Redesigning an antibody Fv against elongation factor Ts

Target, from the Microgenomates group (possibly a single domain): MHNTGKVAALVEIACETDFVARTDEFKKLCHEVAMQVASMNPKDVEELLNQEYIRDASKTIEQLVKETIGKLGENIVVRRLSRLSLGE

Starting Fv: VH: EVQLLESGGGLVQPGGSLRLSCAASGFTFSDNQMSWVRQAPGKGLEWVSAILAYDGSTYYADSVKGRFTISRDNSKNTLYLQMNSLRAEDTAVYYCVKKTLGVTESELQDPYSWGRGTTVTVSS VL: QSVLTQPPSVSEAPGQRVTIACSGSSSNDGFDAFSWYQQLPGKAPTLLIYYNDQRSSGVSDRFSGSKSGTSASLAISGLQSEDEADYYCAAPAEDPGRWVFGGGTKVTVL

Modelled complex:
């Protein structure tokens, strides 16, 4: 028996400029959102944004993104997601 | 239905002070980034200051840093600019500007809204 | 320090097309998400284009925006006398909340 299921998640997240794209805060957000997709398998971006954040159920993914927008001063859009599970 | 209405401009001597106000309506004020932009007579647009949503961090152009203070009162839906130690070069029309915040492209249509401006004249 | 440069003026005959460049000053500028504003004589600026190429509500499709690298361009086709105005580009700067404005371009209809 065996089987090591591996999950790859890709999320397209855009900020307004390369200035923000280079920040650790933006990169951390991107990582956390990708982990959410891998763990919770939302069917689309609308479902993702309404999910409770896996590290802190008191906030949604939408709230997590909005908090980051408020710190960085640029809008951040979650455009697309893709999830691939080995053994599909 | 976003409305931004500036007030508090006027004539003041060098070294004086003024407080500008911007009354906001038609949106959730506390969730939005707010800015002041000015235009000296016959000149271009110049960014002056911003206050960010959520953490309330403030940022200033070098030309006004230490003399101007941006603030907001979310309970009154009002943005302020306290201007101290005014100089002739601060003479301008001052615009209140809103940046819409959102997480989807549909939320971000027409993201910038400008007020009508209020005129500050610093003259000896 | 980051700067956006525009030509001070352009002119063309009615019905023709003009373009206005908006150029970043440094190869490591991160400029993107350009917006464009029309300022009619004696009026406040009004939004024409946001996020490089999106027209604001009610703006004629004679206005179009584009981006190439860290530079932007506004095109006005079918030039009309009411298009005589000053035009400004803007983009977010590296400091949070800060904007950089171009110096403005006066458009004259001959």

The site joined a loop and helix at E16–R22 to the E62–L72 helix, the G73–I76 loop and the V77–R79 strand. Binder positions carry H: (heavy) or L: (light) and are numbered sequentially along each chain; target residues have no prefix. All structures and binding outcomes came from a model's predictions, not from measurement. Each round modified the reference, the best design so far, and only improvements were kept.

Round 1 changed Y to M at position L:51 and P to F at L:96. Should the binder carry both, its affinity was predicted to fall. Methionine still touched E16 but lacked tyrosine's hydrogen bonds to E16 and N75. Phenylalanine reached V20, T23 and L72, where proline had only grazed K71 and L72, but L:F31 lost F19.

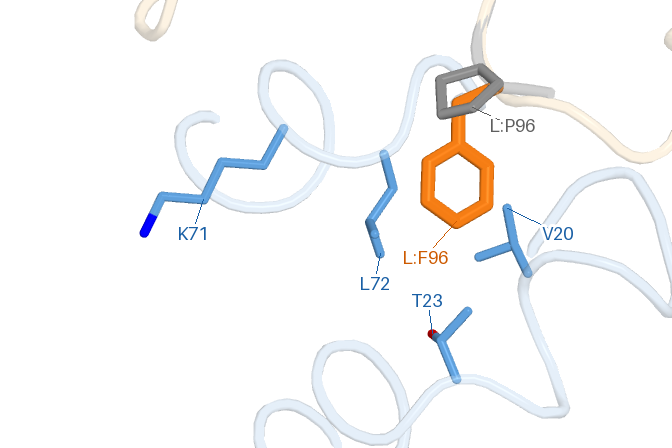
P to F at L:96 near V20, T23, K71 and L72, with the old side chain gray, the new orange and the target blue. Dashes in these pictures mark polar contacts in a single prediction; the description keeps to bonds found in a majority of the models.

Round 2 changed G to Y at position L:30 and E to Y at L:94. If these were made, binding was expected to be badly compromised. The variant could not be placed reliably. Glycine had shared a backbone hydrogen bond with D18 and glutamate had rested against F19, so two added rings may have crowded this surface.

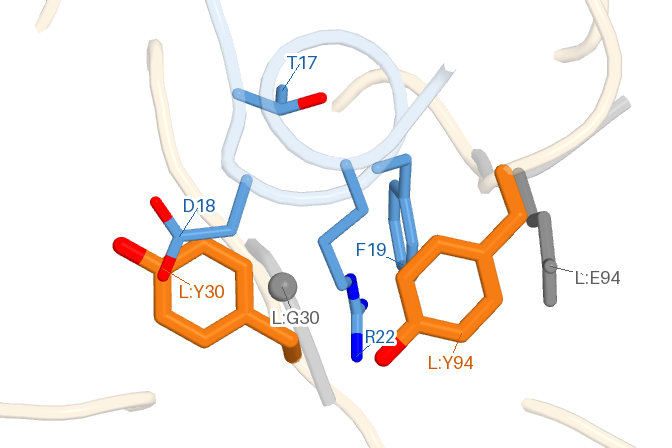
G to Y at L:30 and E to Y at L:94, laid onto the earlier pose beside T17, D18, F19 and R22.

Round 3 changed G to F at position L:30, A to Y at L:93 and P to V at L:96. If tested, this design was expected to finish far behind the reference. Its placement was also uncertain. Alanine had only brushed F19 and proline K71 and L72, leaving loss of the glycine beside D18 a plausible but unisolated cause.

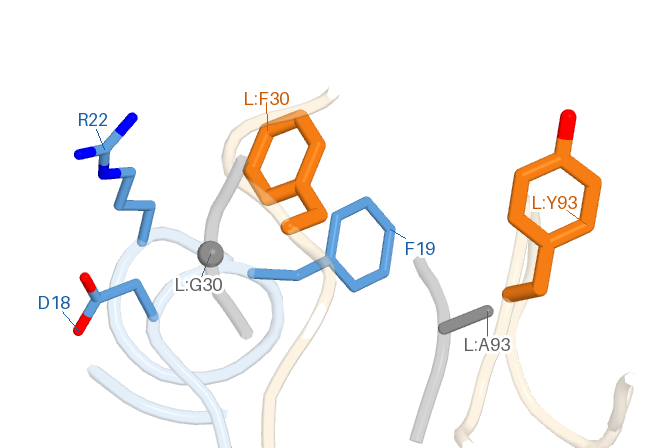
G to F at L:30 and A to Y at L:93 with D18, F19 and R22.

Round 4 changed K to A at position H:99, D to T at L:29 and Y to F at L:51. The variant was predicted to bind much less strongly, and no dependable complex emerged. L:D29 had scarcely met F19, but the other changes removed both polar partners of E16: the lysine's charge and the tyrosine's hydroxyl.

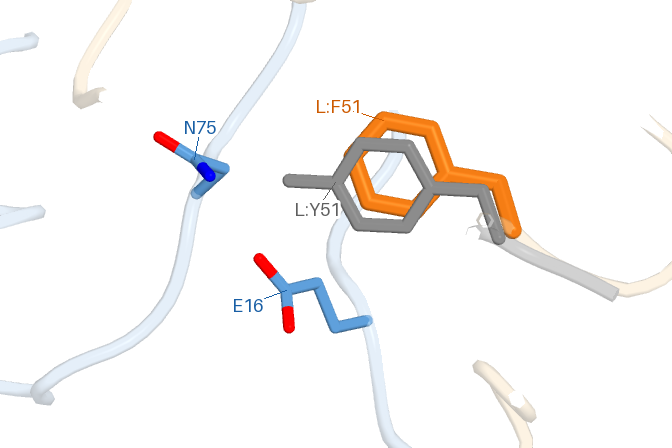
Y to F at L:51 with E16 and N75.

Round 5 scored L to H at position H:52 with A to Y at L:33. Predicted verdict: a loss. Histidine kept G73 and hydrogen-bonded to the G70 backbone, while tyrosine kept E16 and added C15 and a hydrogen bond to R79. However, L:Y51 lost E16 and L:F31 lost F19, suggesting that the new contacts displaced useful ones.

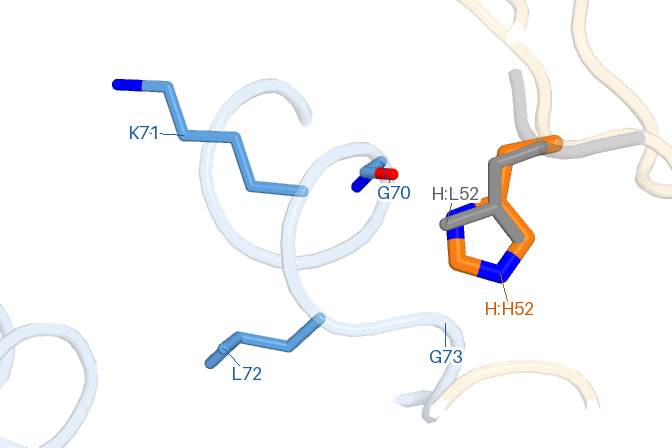
L to H at H:52 beside G70 through G73.

Round 6 changed L to I at position H:101 and E to D at L:94. Should the binder carry both, its affinity was predicted to rise. The new residues kept their respective partners, I69 and F19, and L:N28 gained a backbone hydrogen bond to R22. Small shape changes may have settled the loops, though neither could be credited alone. This became the reference.

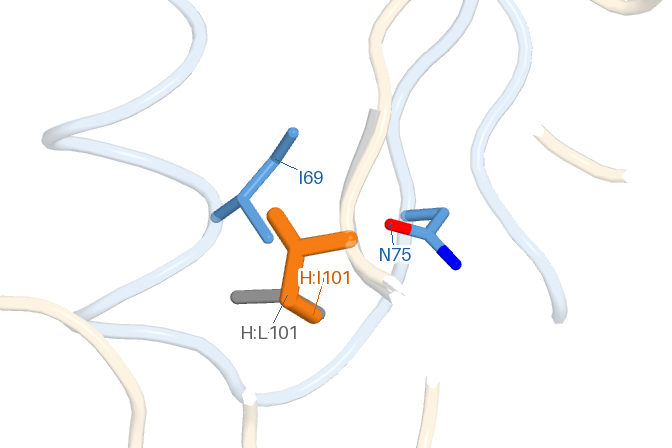
L to I at H:101 with I69 and N75.

Round 7 changed L to G at position H:52 and G to T at H:102. If these were made, binding was expected to be compromised. Glycine gave up leucine's cover of G73, while threonine preserved the backbone bond to N75. H:D55 gained contact with G70, but H:L108 left N75 and the light chain's bonds to D18 and R22 disappeared.

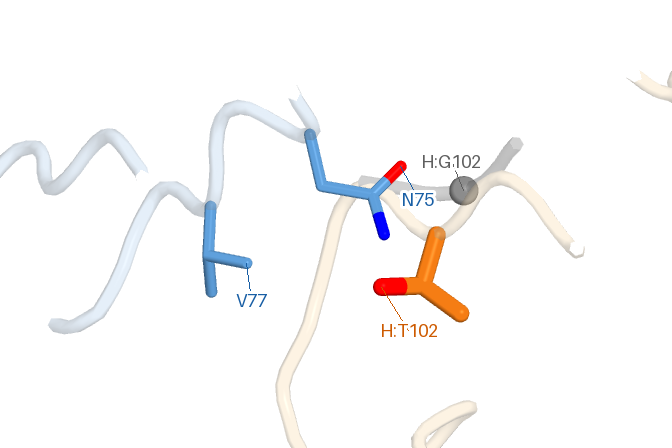
G to T at H:102 with N75 and V77.

Round 8 changed N to D at position L:28 and D to N at L:94. If tested, the pair was expected to trail the reference. Although aspartate might seem suited to R22, it only skimmed that arginine and the backbone bond was lost. Asparagine still met F19, but L:G30 lost D18 and L:F31 lost F19.

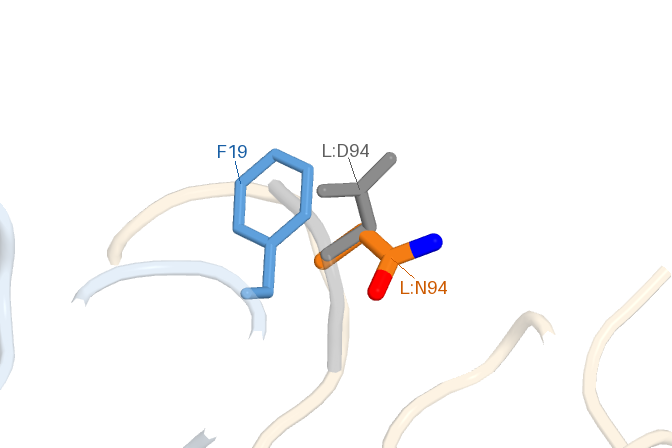
D to N at L:94 beside F19.

Round 9 changed G to R at position H:102, F to H at L:31 and P to I at L:96. The variant was predicted to bind far less strongly, and its position on the target was unresolved. Arginine may have been too bulky where glycine's backbone met N75, and histidine offered F19 a more polar partner than phenylalanine had.

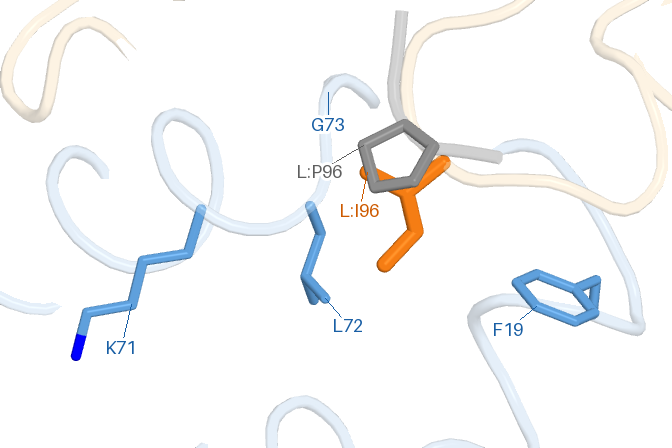
P to I at L:96 with F19, K71, L72 and G73.

Round 10 scored P to A at position L:92 with P to L at L:96. Predicted verdict: a large loss. Alanine weakened the contact with T17, and leucine found no lasting partner. The CDR-L1 links from L:N28, L:G30 and L:F31 vanished, and L:D32 bonded to the D18 backbone with their negative charges close together. The rigid prolines may have organized both loops.

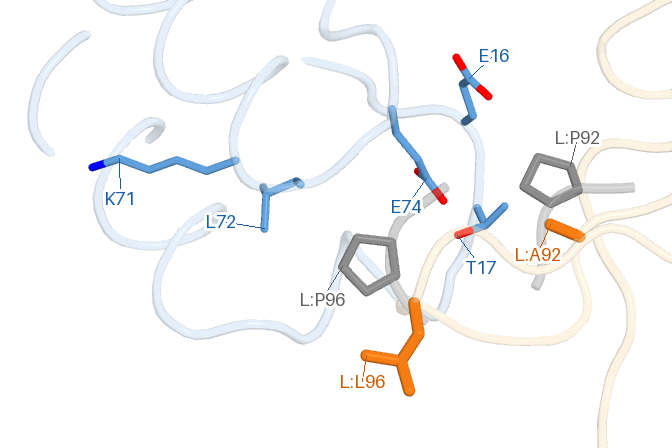
P to A at L:92 and P to L at L:96 with E16, T17, K71, L72 and E74.

Round 11 changed D to E at position H:55, V to L at H:103 and L to I at H:108. Should the binder carry all three, its affinity was predicted to rise. H:E55 lost its faint touch on G70 and K71, H:L103 kept E62, V65 and K66 but not L49, and H:I108 added V77 to N75. H:Y54 reached I69, L:P96 settled against L72, and H:E107 no longer sat near the like-charged E62. Better nonpolar fit and less repulsion plausibly outweighed L:Y51 losing its N75 bond and E16 packing. This became the reference.

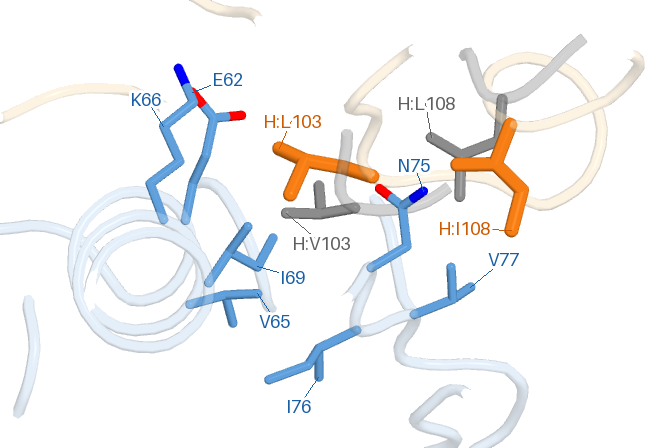
V to L at H:103 and L to I at H:108 with E62, V65, K66, I69, N75 and V77.

Round 12 changed I to L at position H:101, E to P at H:105 and I to L at H:108. If these were made, binding was expected to be severely compromised. Both leucines kept their partners, but proline abolished the salt bridge to R79 and may have bent CDR-H3, making it the likeliest cause. H:Y54 also lost I69, and L:P96 lost L72.

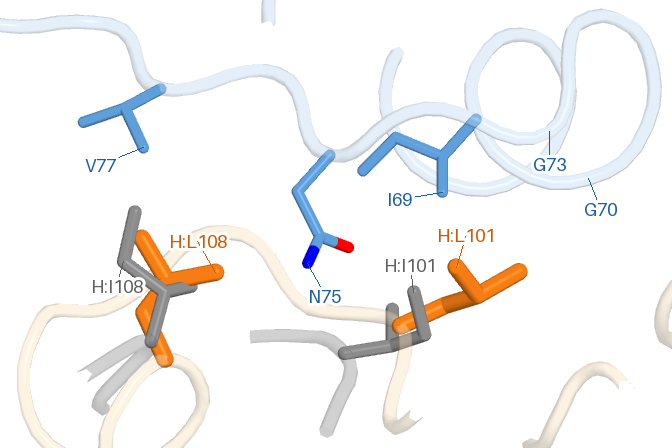
I to L at H:101 and H:108 with I69, G70, G73, N75 and V77.

Round 13 changed Y to I at position H:112, D to W at L:32 and D to S at L:94. If tested, this design was expected to fall far behind the reference. Isoleucine lost a marginal E16 contact, and serine retained F19. Tryptophan abandoned T17 and merely brushed E16; its bulk may explain why CDR-L1 also released D18, F19 and R22.

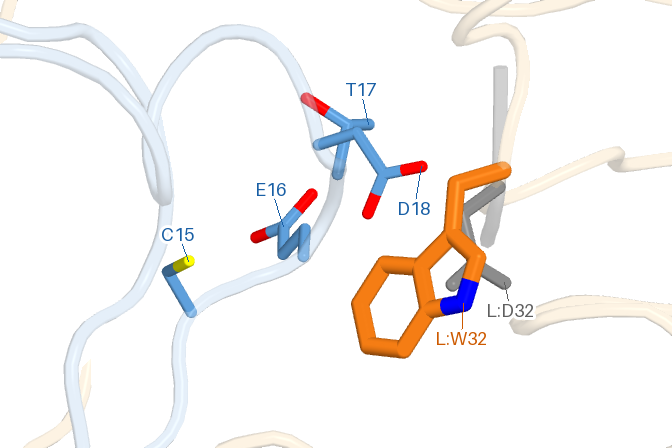
D to W at L:32 beside C15 through D18.

Round 14 changed N to D at position L:28, P to I at L:92 and D to G at L:94. The variant was predicted to bind less strongly. Isoleucine added F19 to T17, but glycine hardly reached F19 and aspartate left R22. L:G30, L:F31 and L:A33 lost their contacts, and L:D32 again approached the like-charged D18.

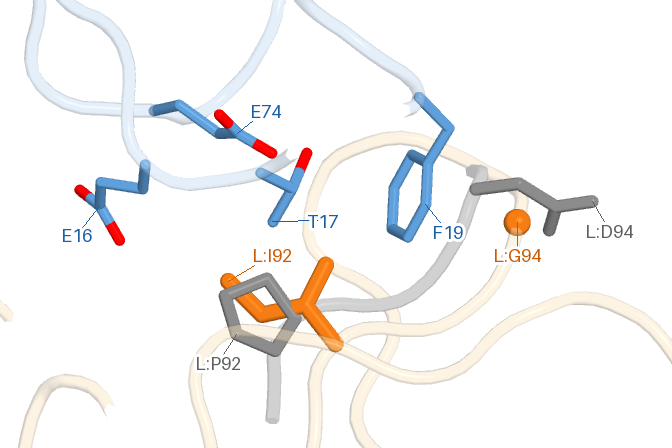
P to I at L:92 and D to G at L:94 with E16, T17, F19 and E74.

Round 15 scored K to G at position H:99 with I to V at H:101. Predicted verdict: a large loss. No trustworthy arrangement was found. Valine shortened the side chain facing I69, while glycine could make neither lysine's salt bridge to E16 nor its bond to the G73 backbone. The echo of round 4 implicated the lysine, though it was never changed alone.

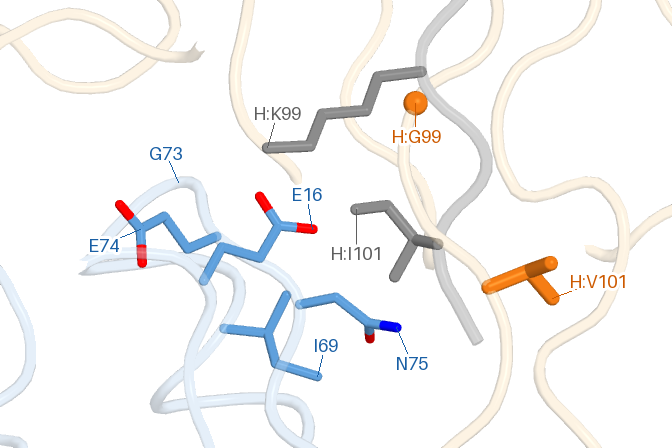
K to G at H:99 and I to V at H:101 with E16, I69, G73, E74 and N75.

The best design came from round 11 and carried H:E55, H:I101, H:L103, H:I108 and L:D94. It was predicted to bind far better than the start, with moderate confidence in the interface.

Final Fv: VH: EVQLLESGGGLVQPGGSLRLSCAASGFTFSDNQMSWVRQAPGKGLEWVSAILAYEGSTYYADSVKGRFTISRDNSKNTLYLQMNSLRAEDTAVYYCVKKTIGLTESEIQDPYSWGRGTTVTVSS VL: QSVLTQPPSVSEAPGQRVTIACSGSSSNDGFDAFSWYQQLPGKAPTLLIYYNDQRSSGVSDRFSGSKSGTSASLAISGLQSEDEADYYCAAPADDPGRWVFGGGTKVTVL

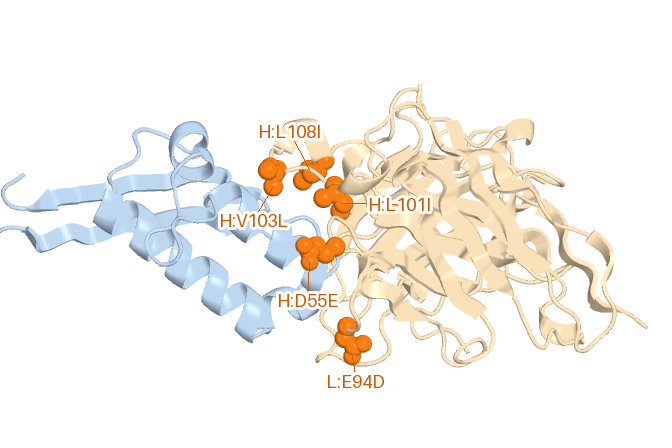
The final complex, target pale blue and binder pale orange, with changed side chains as orange spheres.

Because changes always came in groups, each positional preference remained an inference. In CDR-H3, the predictions favored complementary charges, H:K99 for E16 and H:E105 for R79, with backbone bonds from H:T100 and H:G102 to N75. They favored aliphatic side chains around these: H:I101 on I69, H:L103 along E62, V65 and K66, and H:I108 over N75 and V77. H:L52 and H:Y54 covered the helix end.

On the light chain, they favored L:N28 at R22, glycine at L:30 against D18, L:F31 and L:D94 around F19, compact L:D32 and L:A33 at T17 and E16, and prolines at L:92 and L:96. They disfavored removing either salt bridge, replacing those prolines, putting large rings at L:30, L:32 or L:33, and gaining new contacts at the cost of CDR-L1's hold on D18, F19 and R22.